# Mutating a nanobody against a UPF0033 domain-containing protein

Target, a UPF0033 domain-containing protein: MTKYSLDVTGEICPYPLMLTKQKMGTLTTGDQLVVMVDYAKSVEDIPRWAKEEGHSVVAISEVGGTQWEIVLEKV

Starting nanobody: QVQLVESGGGLVQAGGSLRLSCAASGRPFSRLLMGWFRQAPGKERESVAAINKNGSSTHYADSVKGRFTISRDNSKNTVYLQMNSLKPEDTAVYYCAADYGVNVAELGGYIYWGQGTQVTVSS

In silico complex, binder last:
């Protein structure tokens, strides 16, 4: 299990979700991805996509008023 | 949406030097973690060096420390690999790679890749 980061702060639709999909495709089962976003809709879209694909949403954390970290696990 | 084109490969004698360049286009280069990887025939691709988006942090494989230097010029959207004191075991296809990761020690998971440039070190 390895933990990777994806800093997509400063990006808006469709890039945060699109880049999350691309990065998850490079990972192996059991790896985790910390997605850093500052686009509020990503906090809804990324976990929804991950669950639909069968991945785990490990955590969602607010890092100040307009920034979040979403931790995904590749299943 | 990020395109990477390597150049500078070739044939060189052991003990010699080469400088590889990788030109990036598409997305803002200044937001990207950049890395160099290599793959010799019959071997797995391995990380060689990495540099974070502003150049403040670098990582090197043990086999190249002290001999190779990664650098970047954000005004030219280019990352470089200066390879000194080359050895026959450095012979490989060298790939430029880019990612939105934060830590130079993240040795896998790169999203964008170049086509590769051949480096051959003769004894």
């Amino acid at each position: 299990m390895t933990k990777y980061s994806l800093d997509v702060t400063g990006e808006i639709c469709p890039y945060p979700l699109m880049l999350t999909k691309q990065k998850m495709g490079t990972l192996t089962t059991g790896d985790q991805l910390v997605v850093m976003v500052d686009y509020a809709k990503s906090v809804e879209d990324i976990p929804r996509w991950a669950k639909e694909e069968g991945h785990s949403v490990v955590a969602i954390s607010e890092v100040g008023g307009t920034q979040w970290e979403i931790v995904l696990e590749k299943v | 949406q990020v395109q990477l084109v390597e150049s500078g490969g070739g044939l060189v004698q052991a003990g010699g030097s080469l400088r590889l360049s990788c030109a990036a286009s598409g997305r803002p280069f200044s937001r990207l973690l950049m890395g160099w990887f290599r793959q010799a025939p019959g071997k797995e691709r391995e990380s060689v060096a990495a540099i974070n988006k502003n150049g403040s942090s670098t990582h090197y494989a043990d086999s190249v420390k002290g001999r190779f230097t990664i650098s970047r010029d954000n005004s030219k959207n280019t990352v470089y690999l200066q390879m000194n004191s080359l050895k026959p075991e450095d012979t490989a296809v060298y790939y430029c790679a880019a990612d939105y990761g934060v830590n130079v020690a993240e040795l896998g998971g790169y999203i964008y890749w170049g086509q590769g440039t051949q480096v051959t070190v003769s004894s």

The site spanned the target's strand residues K3 to D7 and M36, loop residues V8, G10, E11 and L27, and a helical face bearing Y15, M18, L19, Q22, K23 and T26. The starting binder met it mostly through CDR3, with salt bridges also coming from CDR1 and CDR2. Numbering runs sequentially along each chain rather than following an antibody scheme. All structures and effects on binding were computed, not measured.

## 1. Y112->T

Y112->T was predicted to make a worse binder. This CDR3 tyrosine had brushed the target's L19 and Q22, whereas threonine made no lasting contact, and the binder's G109 lost its backbone hydrogen bond to the target's T26. Threonine was probably too short to reach the helix.

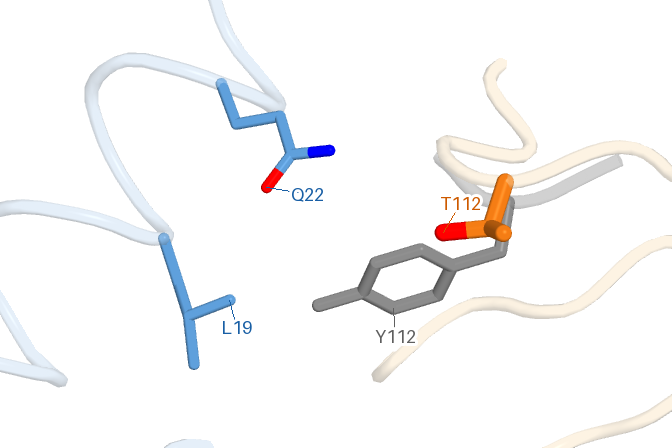
Y112->T beside the target's L19 and Q22, with the old side chain gray, the new one orange and target residues blue. In every panel, a dashed line is a polar contact in that particular model; only those that persist from model to model count as bonds in the text.

## 2. K53->L

The K53->L mutant lost predicted affinity. In CDR2, lysine had formed a salt bridge with the target's D7, which uncharged leucine could not replace. The binder's R31 also lost its bridge to E11, and its V102 stopped resting against S5.

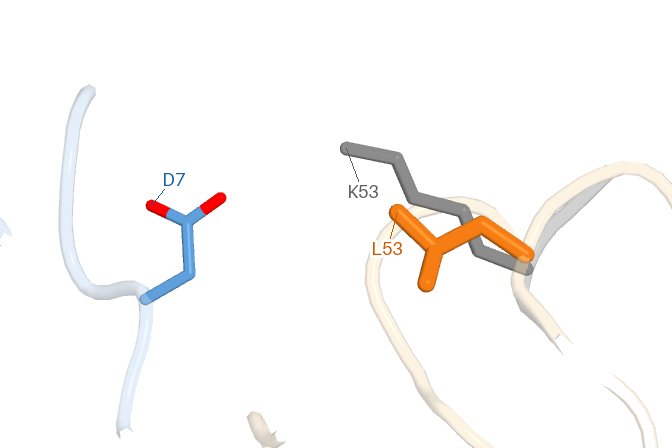
K53->L beside the target's D7.

## 3. Y100->N and Y110->F

With Y100->N and Y110->F, modelled binding was far looser than for the running best. No reliable bound arrangement emerged. Within CDR3, Y100 had lain against the target's L6 and L19 and shared a backbone hydrogen bond with D7, while Y110 had only grazed K23 and T26. Small, polar asparagine may have suited the leucines poorly, but the two effects could not be separated.

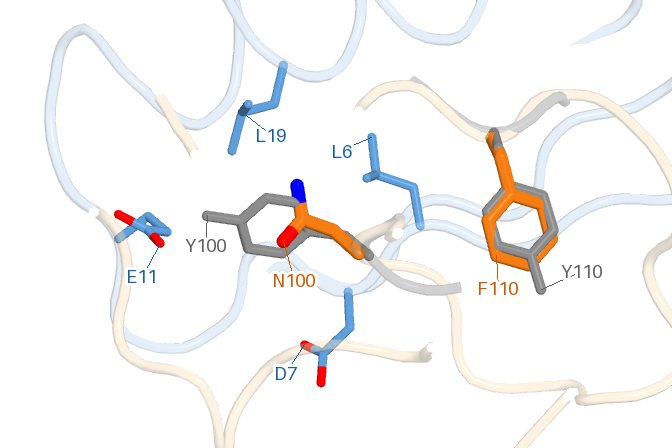
Y100->N and Y110->F, with the target's L6, D7, E11 and L19.

## 4. Y100->L

For Y100->L, predicted binding was higher. Leucine kept the contacts with the target's L6 and L19 and the backbone bond to D7. Elsewhere, the binder's R31 switched its salt bridge from E11 to D7, while its R27 and D99 lost close contact with Y15 and K23, respectively. These changes did not clearly explain the gain, though a compact aliphatic side chain may have fitted the target's leucines better. This mutant became the running best.

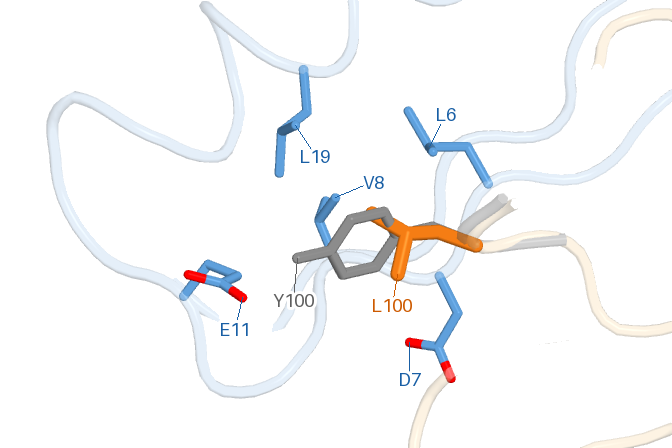
Y100->L among the target's L6, D7, V8, E11 and L19.

## 5. L100->R

As a result of L100->R, computed affinity fell. Arginine retained the target's L6 and the backbone bond to D7, and added a hydrogen bond to D7's backbone and a salt bridge with E11. It lost L19, however. The new polar contacts apparently did not repay the cost of bringing a charge into a greasy patch.

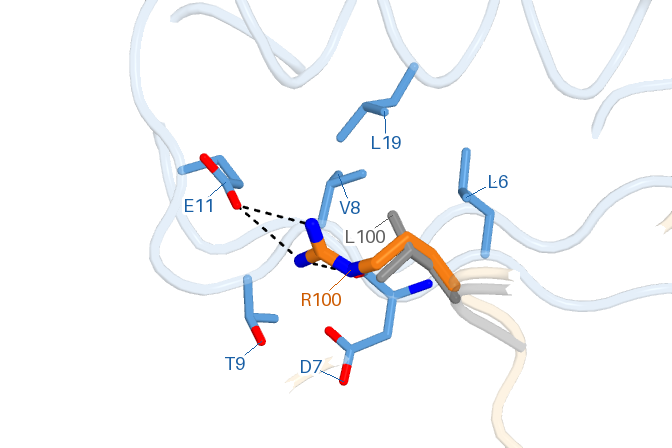
L100->R with the target's L6, D7, V8, T9, E11 and L19.

## 6. Y110->S

Y110->S gave a much worse predicted binder. The model could not place it on the target with confidence. Tyrosine's faint contacts with the target's K23 and T26 hardly accounted for this, so its ring may instead have supported the shape of CDR3.

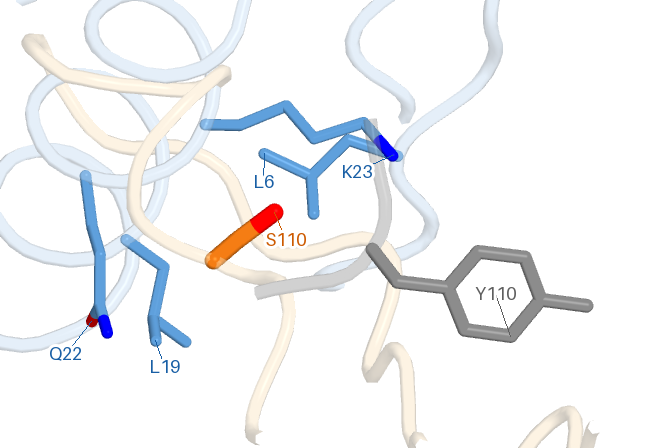
Y110->S laid onto the earlier design's pose, with the target's L6, L19, Q22 and K23.

## 7. L100->D and V102->I

The mutant carrying L100->D and V102->I lost a great deal of predicted affinity. Its position on the target became uncertain. The binder's L100 had contacted L6, D7 and L19, while its V102 had bonded to S5 through its backbone and leaned on M36. Aspartate near target leucines and acidic D7 was a plausible cause, though the larger isoleucine could also have contributed.

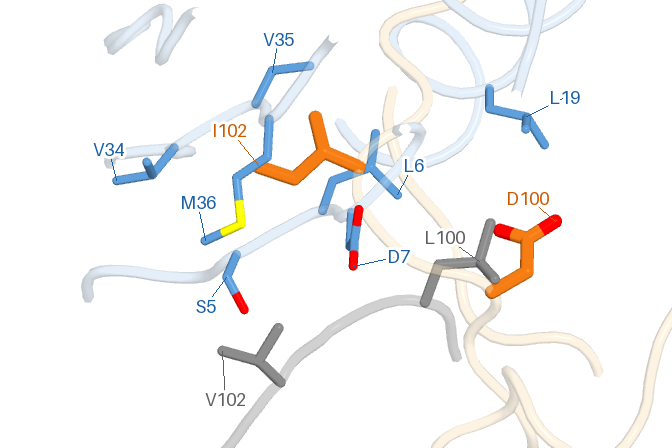
L100->D and V102->I laid onto the earlier design's pose, with the target's S5, L6, D7, L19, V34, V35 and M36.

## 8. G101->A and I111->L

With G101->A and I111->L, the binder was expected to hold tighter than the running best. Both lay in CDR3. Alanine kept glycine's light touch on the target's S5 and also brushed K23. Leucine sat against Q22 and K23 as isoleucine had, and added a backbone hydrogen bond to Q22, while the binder's R31 lost its bridge to D7. A stiffer loop or a better fit to the helix could have helped, but neither mutation was tested alone. Both were carried forward.

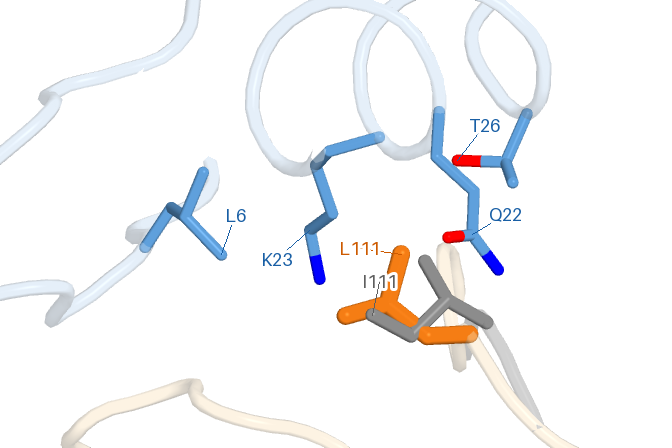
I111->L with the target's L6, Q22, K23 and T26.

## 9. Y112->W

For Y112->W, modelled binding rose. Where tyrosine had only skimmed the target's L19 and Q22, tryptophan settled against L19, and the binder's L100 gave up its own contact there. The broader ring probably covered this hydrophobic helix residue better, consistent with the loss seen for small threonine. W112 joined the running best.

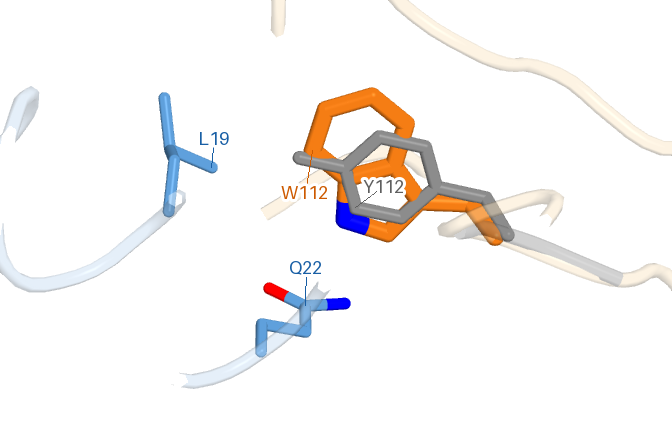
Y112->W beside the target's L19 and Q22.

## 10. A101->T

A101->T brought a large drop in predicted affinity. Threonine formed a hydrogen bond with the target's S5, where alanine had lightly touched S5 and K23. The contacts did not explain the drop, but a branched side chain may have been too bulky for this spot in the loop.

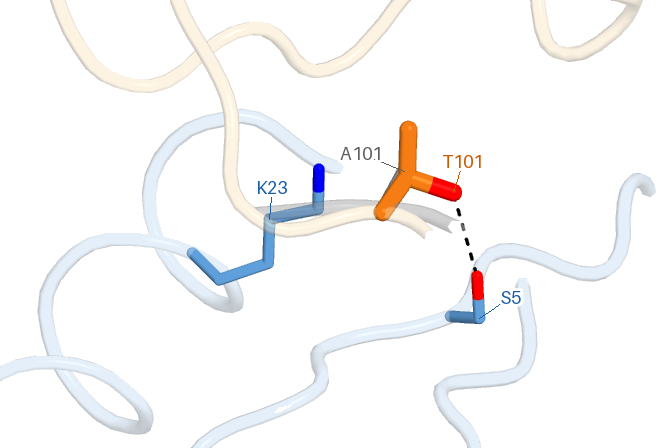
A101->T with the target's S5 and K23.

## 11. L100->M and G109->N

L100->M with G109->N made a worse binder in the prediction. Methionine kept the backbone bond to the target's D7 but traded L6 for V8 and L19. Asparagine kept glycine's backbone bond to K23, lay against Y4, T26 and L27, and hydrogen-bonded to Y4 and the backbone of T26. The binder's V102 also regained S5. A richer set of contacts thus brought no benefit, and neither mutation could be singled out.

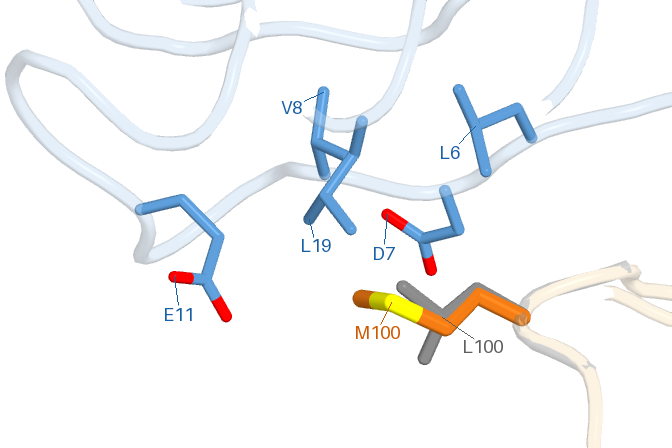
L100->M among the target's L6, D7, V8, E11 and L19.

## 12. G109->L

The G109->L mutant lost computed affinity. Leucine preserved the backbone bond to the target's K23 and added contact with T26, while the binder's V102 again met S5. With no contact lost, the cause was unclear. Glycine may have allowed a backbone shape that other residues adopt less easily.

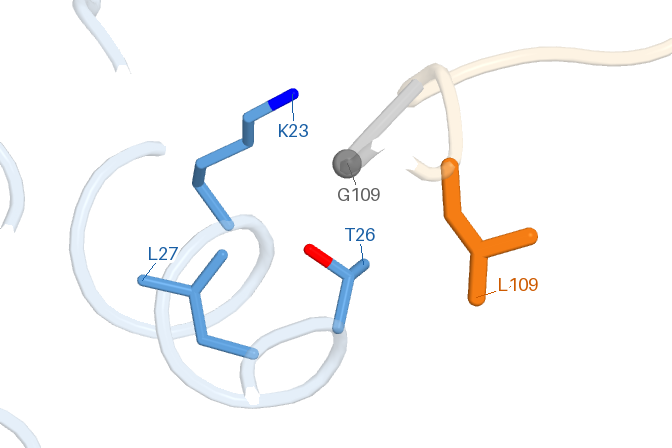
G109->L near the target's K23, T26 and L27.

## 13. L100->S and G108->Y

With L100->S and G108->Y, predicted binding was much looser than for the running best. Serine kept the backbone bond to the target's D7 and added another hydrogen bond to that backbone, but left L6. At CDR3 position 108, tyrosine rested on the target's Y4, where glycine had grazed Y4 and K23. Uncovering L6 or losing glycine's flexibility could each have been costly.

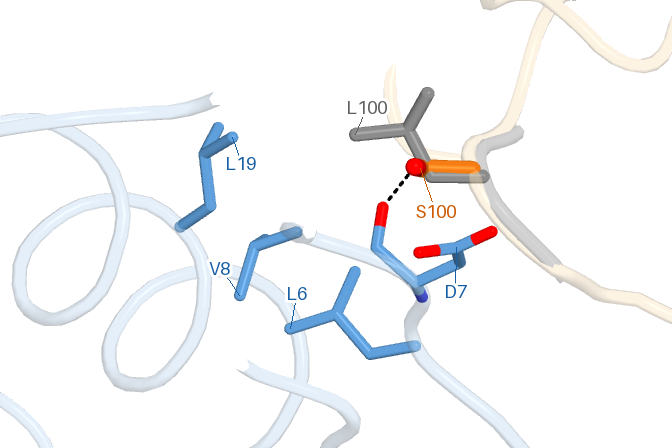
L100->S with the target's L6, D7, V8 and L19.

## 14. Y110->D

For Y110->D, expected binding was far lower. No dependable complex was found, although tyrosine had made only a glancing contact with the target's T26. As with serine, the result hinted that the ring mattered mainly to the binder's own loop structure.

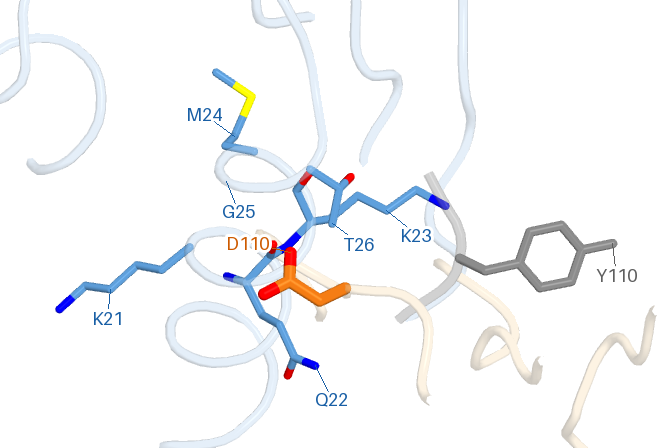
Y110->D laid onto the earlier design's pose, with the target's K21, Q22, K23, M24, G25 and T26.

## 15. G109->S and W112->N

As a result of G109->S and W112->N, predicted affinity fell sharply. Serine maintained the backbone bond to the target's K23, but asparagine lost tryptophan's hold on L19 and found no stable partner. Exposing L19 was a likely cost, though replacing the glycine may have added to it.

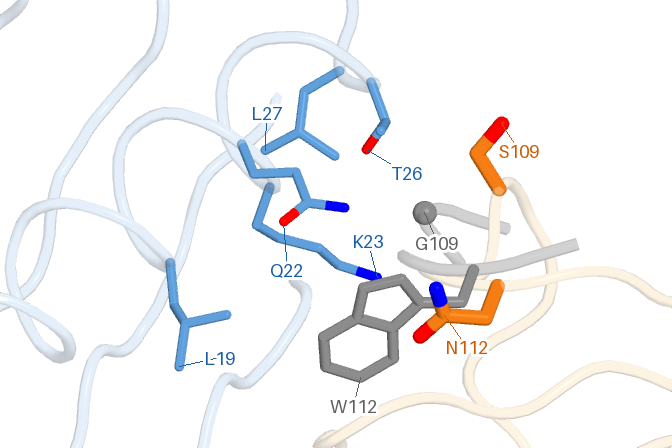
G109->S and W112->N with the target's L19, Q22, K23, T26 and L27.

## 16. V102->P

V102->P was modelled as a worse binder. Proline kept the contact with the target's M36 and, like the binder's A101, now pressed against S5. Valine's backbone hydrogen bond to S5 disappeared, however. Proline has no amide hydrogen to donate, which probably weakened the pairing with the target's strand.

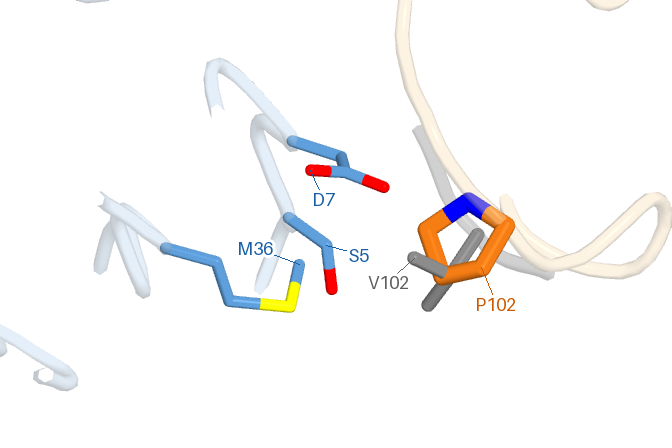
V102->P with the target's S5, D7 and M36.

## What this target wants from a binder

The best design came from mutant 9 and carried Y100->L, G101->A, I111->L and Y112->W. It was predicted to bind far better than the start, with a confidently modelled interface.

Final nanobody: QVQLVESGGGLVQAGGSLRLSCAASGRPFSRLLMGWFRQAPGKERESVAAINKNGSSTHYADSVKGRFTISRDNSKNTVYLQMNSLKPEDTAVYYCAADLAVNVAELGGYLWWGQGTQVTVSS

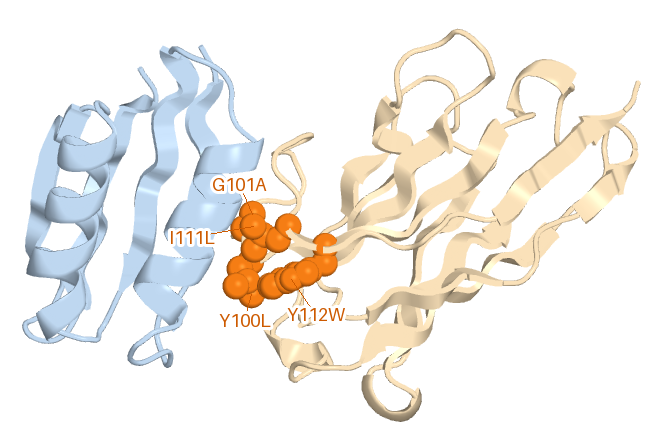
The final complex, with the target pale blue, the binder pale orange and side chains that differ from the start as orange spheres.

The predictions favored a CDR3 that gripped both strand and helix. Along the strand, the binder's L100 covered L6 and paired with D7's backbone, V102 bonded to S5 and touched M36, and E106 engaged Y4 and S5. On the helix, the binder's G109 bonded to K23, L111 lay against Q22 and K23, and W112 covered L19. Salt bridges from the binder's R27 to E11 and D99 to K23 completed the interface, though R27, D99 and E106 were never varied.

The preferred binder side chains were a compact hydrophobe at 100, a small residue at 101, one with a free backbone amide at 102, glycine at 109 and a large aromatic at 112. Leucine at 111 was favored together with alanine at 101, and K53 and Y110 were worth keeping despite making no firm contact in the final model. The predictions argued against polar or charged residues at 100, threonine at 101, proline at 102 and small polar residues at 110 or 112, and showed that added contacts did not guarantee tighter modelled binding.